# A nanobody against a DUF1697 domain protein

The target was a DUF1697 domain-containing protein from Vagococcus carniphilus. No binding was measured; every structure and outcome here came from computational prediction.

Target sequence: MLYNKMRQVMKEGVDMISYVGFIRGLNVGGKNKVAMSDLRFEFEQLNYQSVSTIGNTGVIFFDSDEEVENDALSRQLTDKLGLEIKIVCLTFEKLLKIKSQLPDWWNQEKEWRHNVLFLLDEIDISHLTNQFPTFDESIEKAFVMDEAIFWASAFTERKDYYRSQYSKLMKHKVYKHVTIRNGNTLNKVFNKIEETGKKMGHS

Starting nanobody: QVQLVESGGGLVQAGDSLRLSCAASGRIDSGYFMGWFRQAPGKERERVASILLSSGRTDYADSVKGRFTISRDNAKRTLYLQMNTLKPEDTAVYYCAAGILPLGAYWGQGTQVTVSS

The predicted pose of the binder on its target:
């Protein structure tokens, strides 16, 4: 009893690590249906705190008293939800650093489609293709980081989008190794991180 | 528009060293990767080494780990491949690439490396 009480007090006194998780392929095209309330419940059952979601595609906020290992969490969620789950978790600190390094063109041209491709595992993306076609910088831009690829493709004219490499992504080998969110969703993520920091820093 | 020009290839003996250089013209920002690829006669082009410009993280093919080193001189806009302990199996045309993943890259014209036994 005393030993367990001491451990509980020490655990409650440990700084929590805030994460955003990005789950691949939930609720897309009527497949892999999971209610966000069920997803949040399973995270709470794993003893994560401050659990919330943005939208319905598996963007989930949570606090952990330990570092999260993506493969282990993916297996736990797969067992709990009864379908294959792949998740990548990034800390608030990592996401804010990523935001500070984004190029000026990110999410600025409204006629362009802006997407972030989060890498599901620590694979060198250059291993996924043996050939690189020449691309046209007039119709698409990208920025590669260790954790993600930031990609914008023109939609100024529809023919430009269909000439882009992005329009062919679903058939590319890389597709199985990423989870994709658009620029608007990522902005909501950044805004929520910053709002949380202001609230905590103000007390 | 990016143009890449390789140099430093040649004929050498097994066990020798070579340093390849790749001069880049045009704008390559920190969102690119750069890398060295090679193609031996009758084989597909393969990655030898790469570097992410955003973090400096490098990666190597298993066949060259410990023997080859990729590096970059940002001031000169030059990518290098130091090749030590060369083997006949390293014989290939070596290409420099600067790419934006997953699907696009600029390529150099290549430089021949021939390693005789």
């Amino acid at each position: 009893m005393l030993y367990n009480k001491m451990r509980q007090v020490m655990k409650e006194g440990v700084d929590m690590i805030s994460y955003v998780g990005f789950i691949r392929g939930l609720n897309v095209g009527g497949k892999n249906k999971v209610a966000m309330s069920d997803l949040r419940f399973e995270f709470e059952q794993l003893n994560y705190q401050s659990v919330s979601t943005i939208g319905n595609t598996g963007v989930i906020f949570f606090d952990s008293d330990e570092e999260v290992e993506n493969d282990a969490l993916s297996r736990q969620l797969t067992d709990k939800l009864g379908l294959e789950i792949k998740i990548v978790c990034l800390t608030f600190e990592k996401l804010l650093k990523i935001k500070s390094q984004l190029p000026d063109w990110w999410n600025q041209e409204k006629e362009w489609r802006h997407n972030v491709l989060f890498l599901l595992d620590e694979i060198d993306i250059s291993h996924l293709t043996n050939q690189f076609p020449t691309f046209d910088e007039s119709i698409e831009k990208a920025f590669v980081m260790d954790e993600a690829i930031f990609w914008a493709s023109a939609f100024t004219e529809r023919k430009d989008y269909y000439r882009s490499q992005y329009s062919k992504l679903m058939k590319h080998k890389v597709y199985k190794h990423v989870t994709i969110r658009n620029g608007n969703t990522l902005n909501k993520v950044f805004n929520k991180i910053e709002e949380t920091g202001k609230k905590m820093g103000h007390s | 528009q990016v143009q890449l020009v390789e140099s430093g290839g040649g004929l050498v003996q097994a066990g020798d060293s070579l340093r390849l250089s790749c001069a880049a013209s045009g704008r390559i920002d920190s969102g690119y990767f750069m890398g060295w690829f090679r193609q031996a006669p009758g084989k597909e082009r393969e990655r030898v080494a790469s570097i992410l410009l955003s973090s400096g993280r490098t990666d190597y093919a298993d066949s060259v780990k410990g023997r080859f080193t990729i590096s970059r001189d940002n001031a000169k806009r030059t990518l290098y491949l130091q090749m030590n302990t060369l083997k006949p199996e390293d014989t290939a045309v070596y290409y420099c690439a600067a790419g934006i993943l997953p699907l696009g890259a600029y390529w150099g014209q290549g430089t021949q490396v021939t390693v005789s036994s």

Residues are numbered sequentially along each chain, without an antibody numbering scheme.

The starting binder used all three CDR loops and part of its framework. In CDR1, Gly31 made a backbone-to-backbone hydrogen bond with target Val144, and Tyr32 bonded to target Glu137. CDR2 lay against target Asp124 and Asp146. Binder Phe33, Phe37, Leu101, Ala105 and Trp107 gathered around target Phe132. Each variant was built on and compared with the template, the best design up to that point.

## 1. Positions 54 and 103

Glycine in place of Ser54 and phenylalanine in place of Leu103 in the binder weakened predicted binding. In CDR3, Phe103 kept leucine's contacts with target Trp151 and Gln165 and added Leu169, His172 and Val174. In CDR2, however, glycine gave up serine's hydrogen bond to the target Val144 backbone. The pose shifted, also breaking the bonds from binder Gly31 and Tyr32. The extra packing apparently did not compensate, though neither change was tested alone.

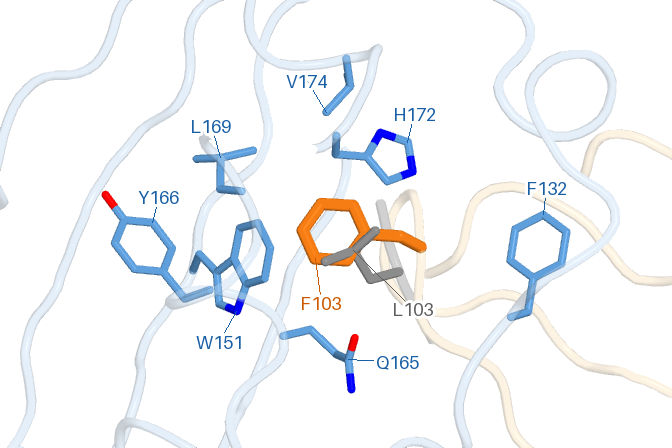
Phenylalanine in place of Leu103 near target Trp151, Gln165 and His172, with the old side chain gray, the new one orange and target residues blue. These views use one predicted model apiece and draw its polar contacts as dashes; the text follows the consensus of the predictions, so the two can differ.

## 2. Position 33

The predicted binding verdict for tyrosine in place of Phe33 in the binder: improved. This CDR1 ring had rested on target Phe132. As tyrosine it lay against target Asp124, Ile125 and Val144 and hydrogen-bonded to Asp124, while framework Arg47 gained contact with target Ser126. A hydroxyl suits a carboxylate neighbour, which may explain the gain. This variant became the template.

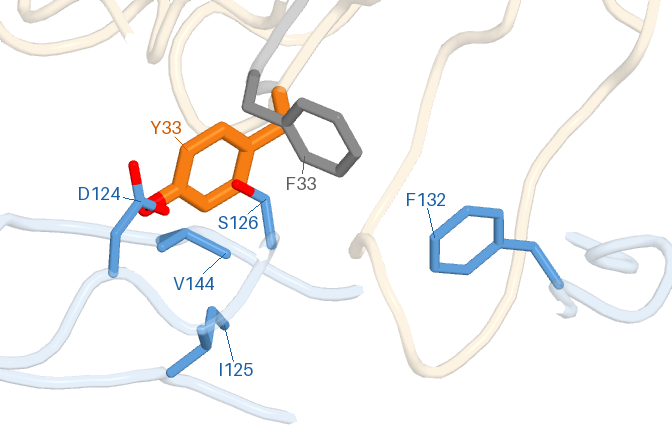
Tyrosine in place of Phe33, with target Asp124, Ile125, Phe132 and Val144.

## 3. Positions 52 and 55

In short, glycine in place of both Leu52 and Ser55 was predicted to be far worse. Binder Leu52 had covered target Val144, Met145 and Asp146, and Ser55 had hydrogen-bonded to Asp146. The variant could not be placed reliably. Removing both side chains probably cost CDR2 its grip and loosened the loop.

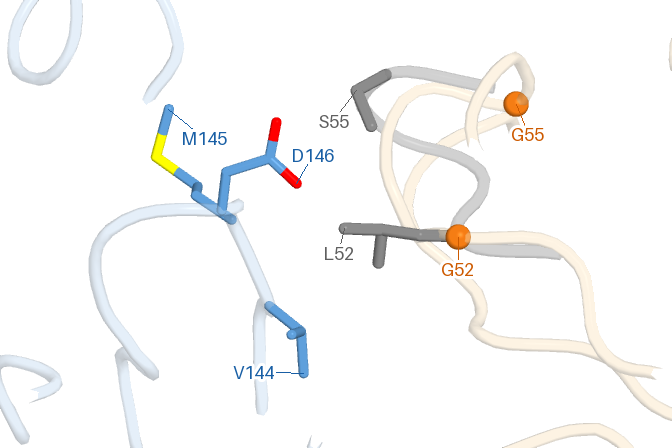
Glycines in place of Leu52 and Ser55, overlaid on the template pose beside target Val144, Met145 and Asp146.

## 4. Position 101

Asparagine in place of Leu101 in the binder left predicted binding about as it was. Leucine in CDR3 had touched target Ser126 and Phe132; the amide instead hydrogen-bonded to the backbones of Thr129 and Phe132. As the pose moved, binder Tyr33 left target Ile125 for Thr129, and Ile100 lost target Phe135. Gains and losses seemed to cancel, and the template was kept.

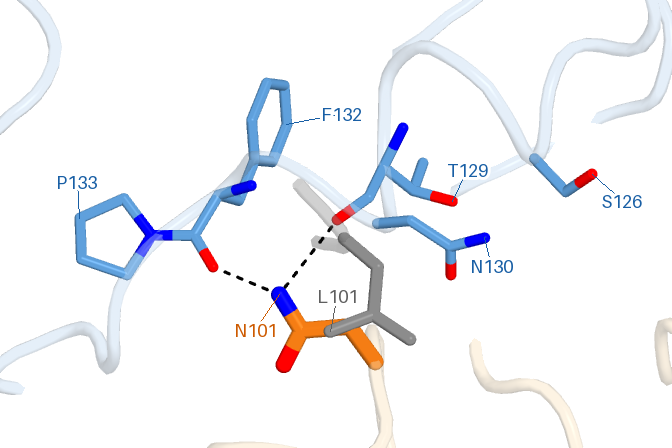
Asparagine in place of Leu101, with target Ser126, Thr129 and Phe132.

## 5. Positions 31 and 59

The verdict on predicted binding for tryptophan in place of Gly31 and tyrosine in place of Asp59: sharply worsened. Binder Gly31 had paired with the target Val144 backbone. Asp59, in CDR2, had bonded to target His127 while sitting near the like-charged Asp124. No dependable pose emerged. An indole may not fit where backbones meet so closely, but the two changes were not separated.

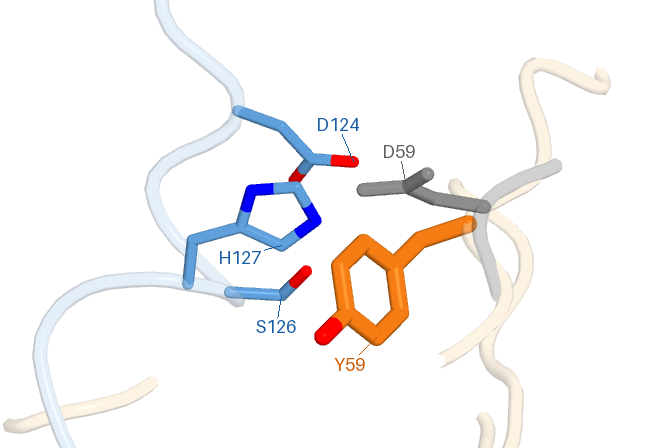
Tyrosine in place of Asp59, overlaid on the template pose near target Asp124, Ser126 and His127.

## 6. Positions 54 and 59

Summed up, glycine in place of Ser54 with glutamate in place of Asp59 was much worse in the prediction. The binder's position became uncertain. Glycine removed the hydroxyl that had bonded to the target Val144 backbone, while glutamate kept a negative charge near target Asp124 and may have disturbed the bond to His127. Either could have contributed.

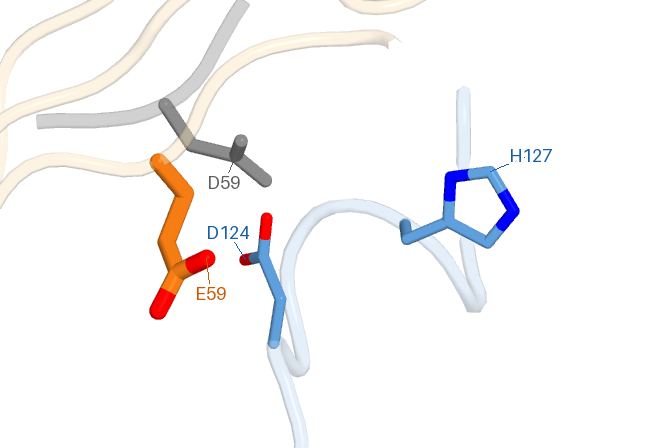
Glutamate in place of Asp59, with target Asp124 and His127.

## 7. Positions 32 and 50

Aspartate in place of Tyr32 and arginine in place of Ser50 in the binder greatly weakened modelled binding. Tyr32 had bonded to target Glu137, and Ser50 in CDR2 to target Ser126. No convincing complex formed. Aspartate would be expected to repel Glu137, and arginine may have been too long for serine's space.

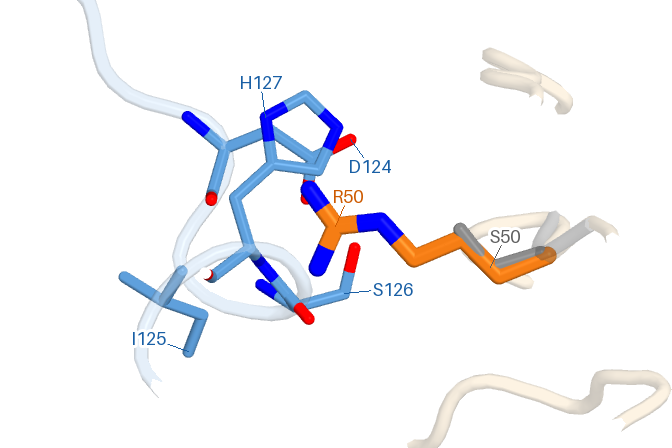
Arginine in place of Ser50, overlaid on the template pose near target Asp124, Ile125, Ser126 and His127.

## 8. Positions 101 and 102

The computed binding verdict for asparagine in place of Leu101 and leucine in place of Pro102: improved. Binder Asn101 lay on target Thr129 and bonded to the Phe132 backbone. Pro102 had touched target His172, whereas Leu102 met Ser126 and bonded through its backbone to Asn130. In the shifted pose, binder Ser30 reached target Phe143, Ser54 gained target Gln101 and Met145, and Asp59 escaped target Asp124.

Asparagine alone had been neutral, so the gain depended on Leu102, by itself or in partnership. Replacing proline frees a backbone NH and relaxes the loop, which plausibly let CDR3 resettle. Both changes entered the template.

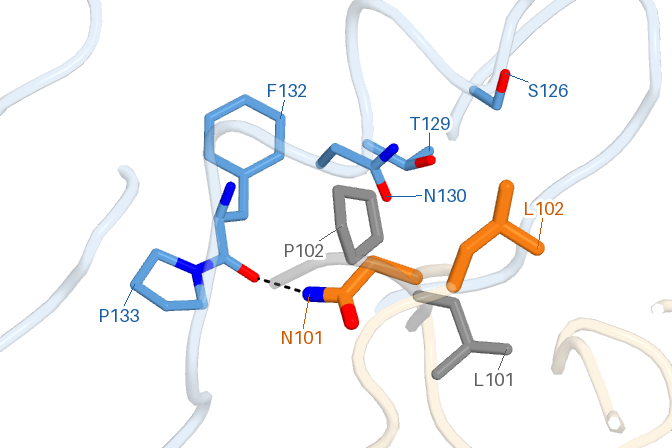
Asparagine in place of Leu101 and leucine in place of Pro102, with the old binder overlaid on the new pose near target Ser126, Thr129, Asn130 and Phe132.

## 9. Positions 30 and 33

In a word, the prediction for glutamate in place of Ser30 and phenylalanine in place of Tyr33 was better. Glu30 in CDR1 rested on target Phe143, as serine had. Phe33 kept tyrosine's contacts with target Thr129 and Val144 and added Ser126, while binder Asp29 lost a bond to target Trp105. Tyr33 had already stopped bonding to target Asp124, so its hydroxyl may have become dispensable. The contacts did not clearly explain the gain or assign it to either change. Both were carried forward.

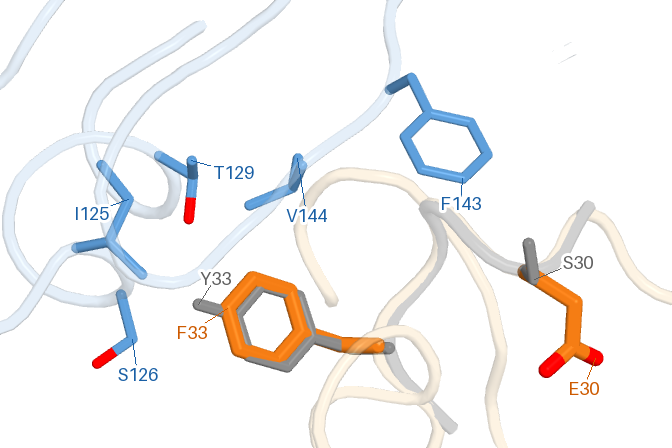
Glutamate in place of Ser30 and phenylalanine in place of Tyr33, with target Ser126, Thr129, Phe143 and Val144.

## 10. Position 32

Asparagine in place of Tyr32 in the binder strongly weakened predicted binding. The template's tyrosine had bonded to target Glu137, and the variant had no trustworthy pose. Asparagine can donate hydrogen bonds but, like the aspartate tried earlier, is short and has no ring. Reach or aromatic bulk therefore seemed to matter here.

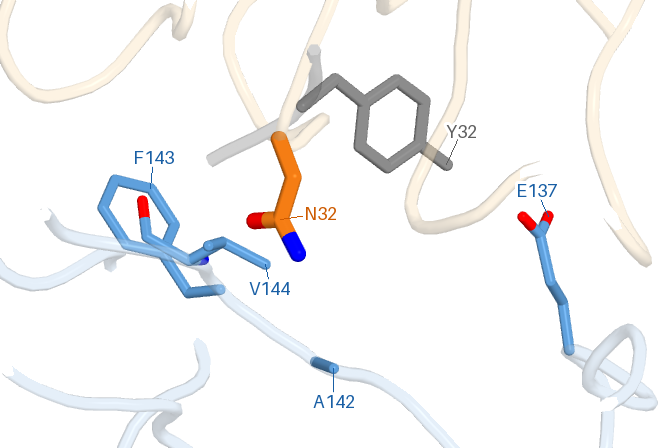
Asparagine in place of Tyr32, overlaid on the template pose near target Glu137, Phe143 and Val144.

## 11. Position 101

The modelled binding verdict for arginine in place of Asn101: greatly worsened. The binder's asparagine had bonded to the target Phe132 backbone, and with arginine the placement was unresolved. A site that had accepted leucine and asparagine perhaps could not house a long, charged side chain.

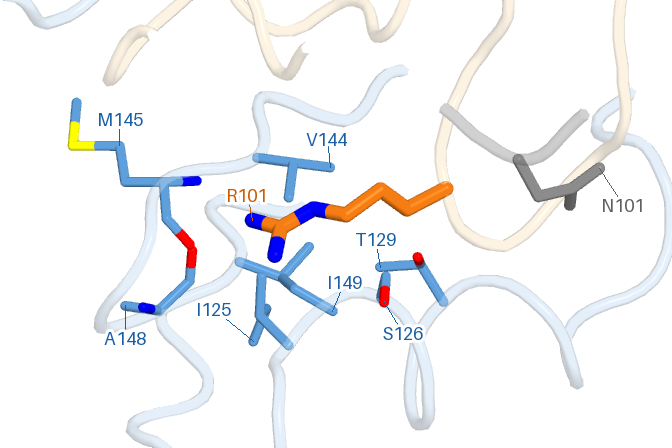
Arginine in place of Asn101, overlaid on the template pose near target Ile125, Thr129, Val144 and Ile149.

## 12. Position 55

Put briefly, arginine in place of Ser55 was predicted to be far worse. Binder Arg55 formed a salt bridge with target Glu147, bonded to target Gln101 and lay against Met145. But serine's bond to target Asp146 was gone, the pose shifted, and binder Ser54 lost Met145. The short bond to Asp146 appeared to be worth more than these new contacts.

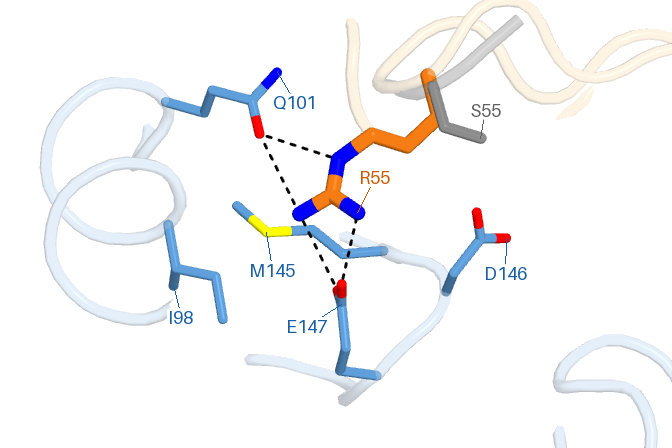
Arginine in place of Ser55, with target Gln101, Met145, Asp146 and Glu147.

## 13. Positions 31 and 52

Arginine in place of Gly31 and methionine in place of Leu52 in the binder severely weakened computed binding. Gly31 had paired with target Val144, and Leu52 had covered Val144 through Asp146. No clear binding mode remained. Arginine may have obstructed the backbone pairing, as suspected for tryptophan, though flexible methionine could also have fitted less well than branched leucine.

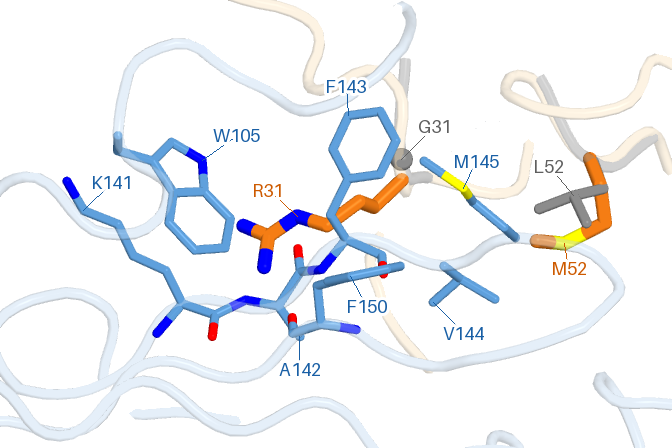
Arginine in place of Gly31 and methionine in place of Leu52, overlaid on the template pose near target Phe143, Val144 and Met145.

## 14. Positions 55 and 101

The predicted binding verdict for glycine in place of both Ser55 and Asn101: much worsened. These binder side chains had bonded to target Asp146 and the Phe132 backbone, respectively. The variant's orientation was left in doubt, plausibly because CDR2 and CDR3 each lost an anchor at once.

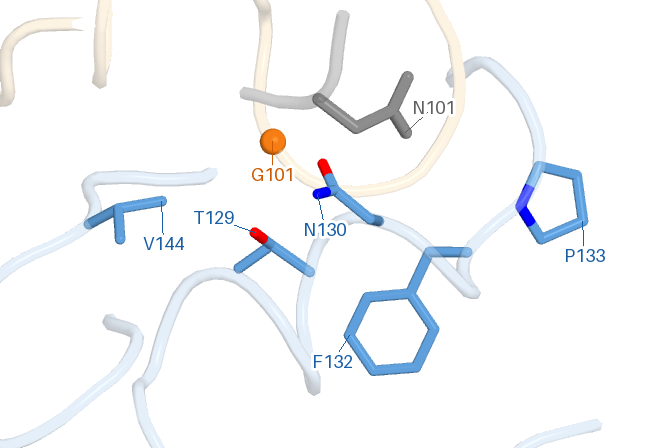
Glycine in place of Asn101, overlaid on the template pose near target Thr129, Asn130 and Phe132.

## 15. Position 52

In sum, arginine in place of Leu52 was far worse in the model. The binder's leucine had lain across target Val144, Met145 and Asp146, and arginine gave no reliable complex despite the nearby acid. Together with the glycine and methionine variants, this suggested a preference for leucine's compact, branched, nonpolar shape.

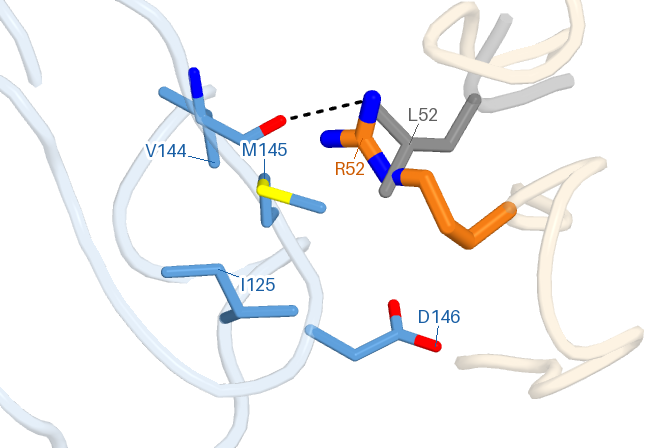
Arginine in place of Leu52, with target Ile125, Val144, Met145 and Asp146.

## 16. Positions 57 and 101

Proline in place of Arg57 and leucine in place of Asn101 in the binder greatly weakened predicted binding. Arg57 in CDR2 had formed salt bridges with target Asp124 and Asp146, and Asn101 had bonded to the Phe132 backbone. Neither replacement could do those jobs, and the pose was indeterminate. Leucine had served in earlier templates, which cast suspicion on proline, although CDR3 had since moved.

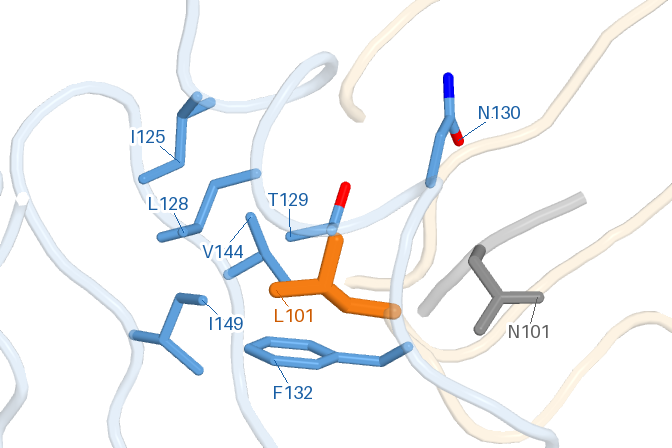
Leucine in place of Asn101, overlaid on the template pose near target Ile125, Thr129, Phe132 and Val144.

## 17. Positions 102 and 106

The computed binding verdict for isoleucine in place of Leu102 and asparagine in place of Tyr106: sharply worsened. In the template's CDR3, Leu102 only grazed target Asn130, while Tyr106 bonded to target Glu137. The variant could not be positioned with confidence. Losing tyrosine's reach seemed the likelier cause, but isoleucine's branching near the backbone might also have reshaped the loop.

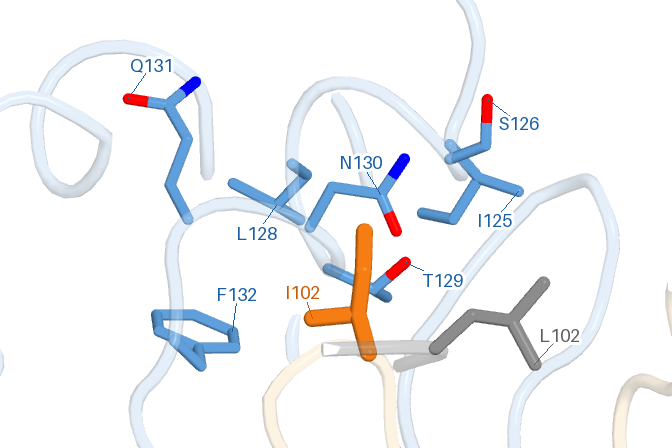
Isoleucine in place of Leu102, overlaid on the template pose near target Thr129, Asn130 and Phe132.

## The best design and what the target favored

The best design was variant 9: QVQLVESGGGLVQAGDSLRLSCAASGRIDEGYFMGWFRQAPGKERERVASILLSSGRTDYADSVKGRFTISRDNAKRTLYLQMNTLKPEDTAVYYCAAGINLLGAYWGQGTQVTVSS

It carried glutamate in place of Ser30, asparagine in place of Leu101 and leucine in place of Pro102, with position 33 back to phenylalanine. Its predicted binding was far better than that of the start, and its interface was modelled with confidence.

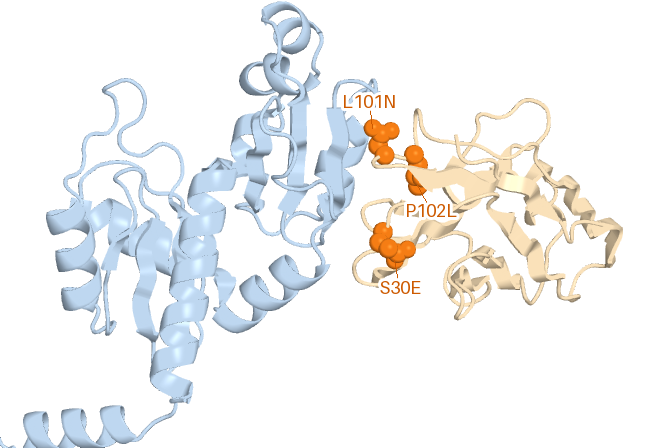
The final complex, with the target pale blue, the binder pale orange and side chains differing from the start as orange spheres.

The predictions favored a binder centred on target Phe143 through Asp146. That meant glycine at binder position 31 for backbone pairing, an aromatic ring at 33, and Leu52 and Ile100 against target Val144, with Asp29 and Glu30 beside target Phe143. Small hydroxyls at binder positions 54 and 55 suited the Val144 backbone and Asp146, while Arg57 bridged target Asp124 and Asp146. Target Glu137 was served by the long reach of binder Tyr32 and Tyr106. In CDR3, asparagine at 101, bonded to the target Phe132 backbone, was favored when accompanied by leucine at 102.

The predictions argued against arginine at binder positions 52, 55 or 101 and against shortening Tyr32. Bulk at 31, glycines at the CDR2 contacts, and loss of Arg57 or Tyr106 also looked unfavorable, though these were seen only in paired changes.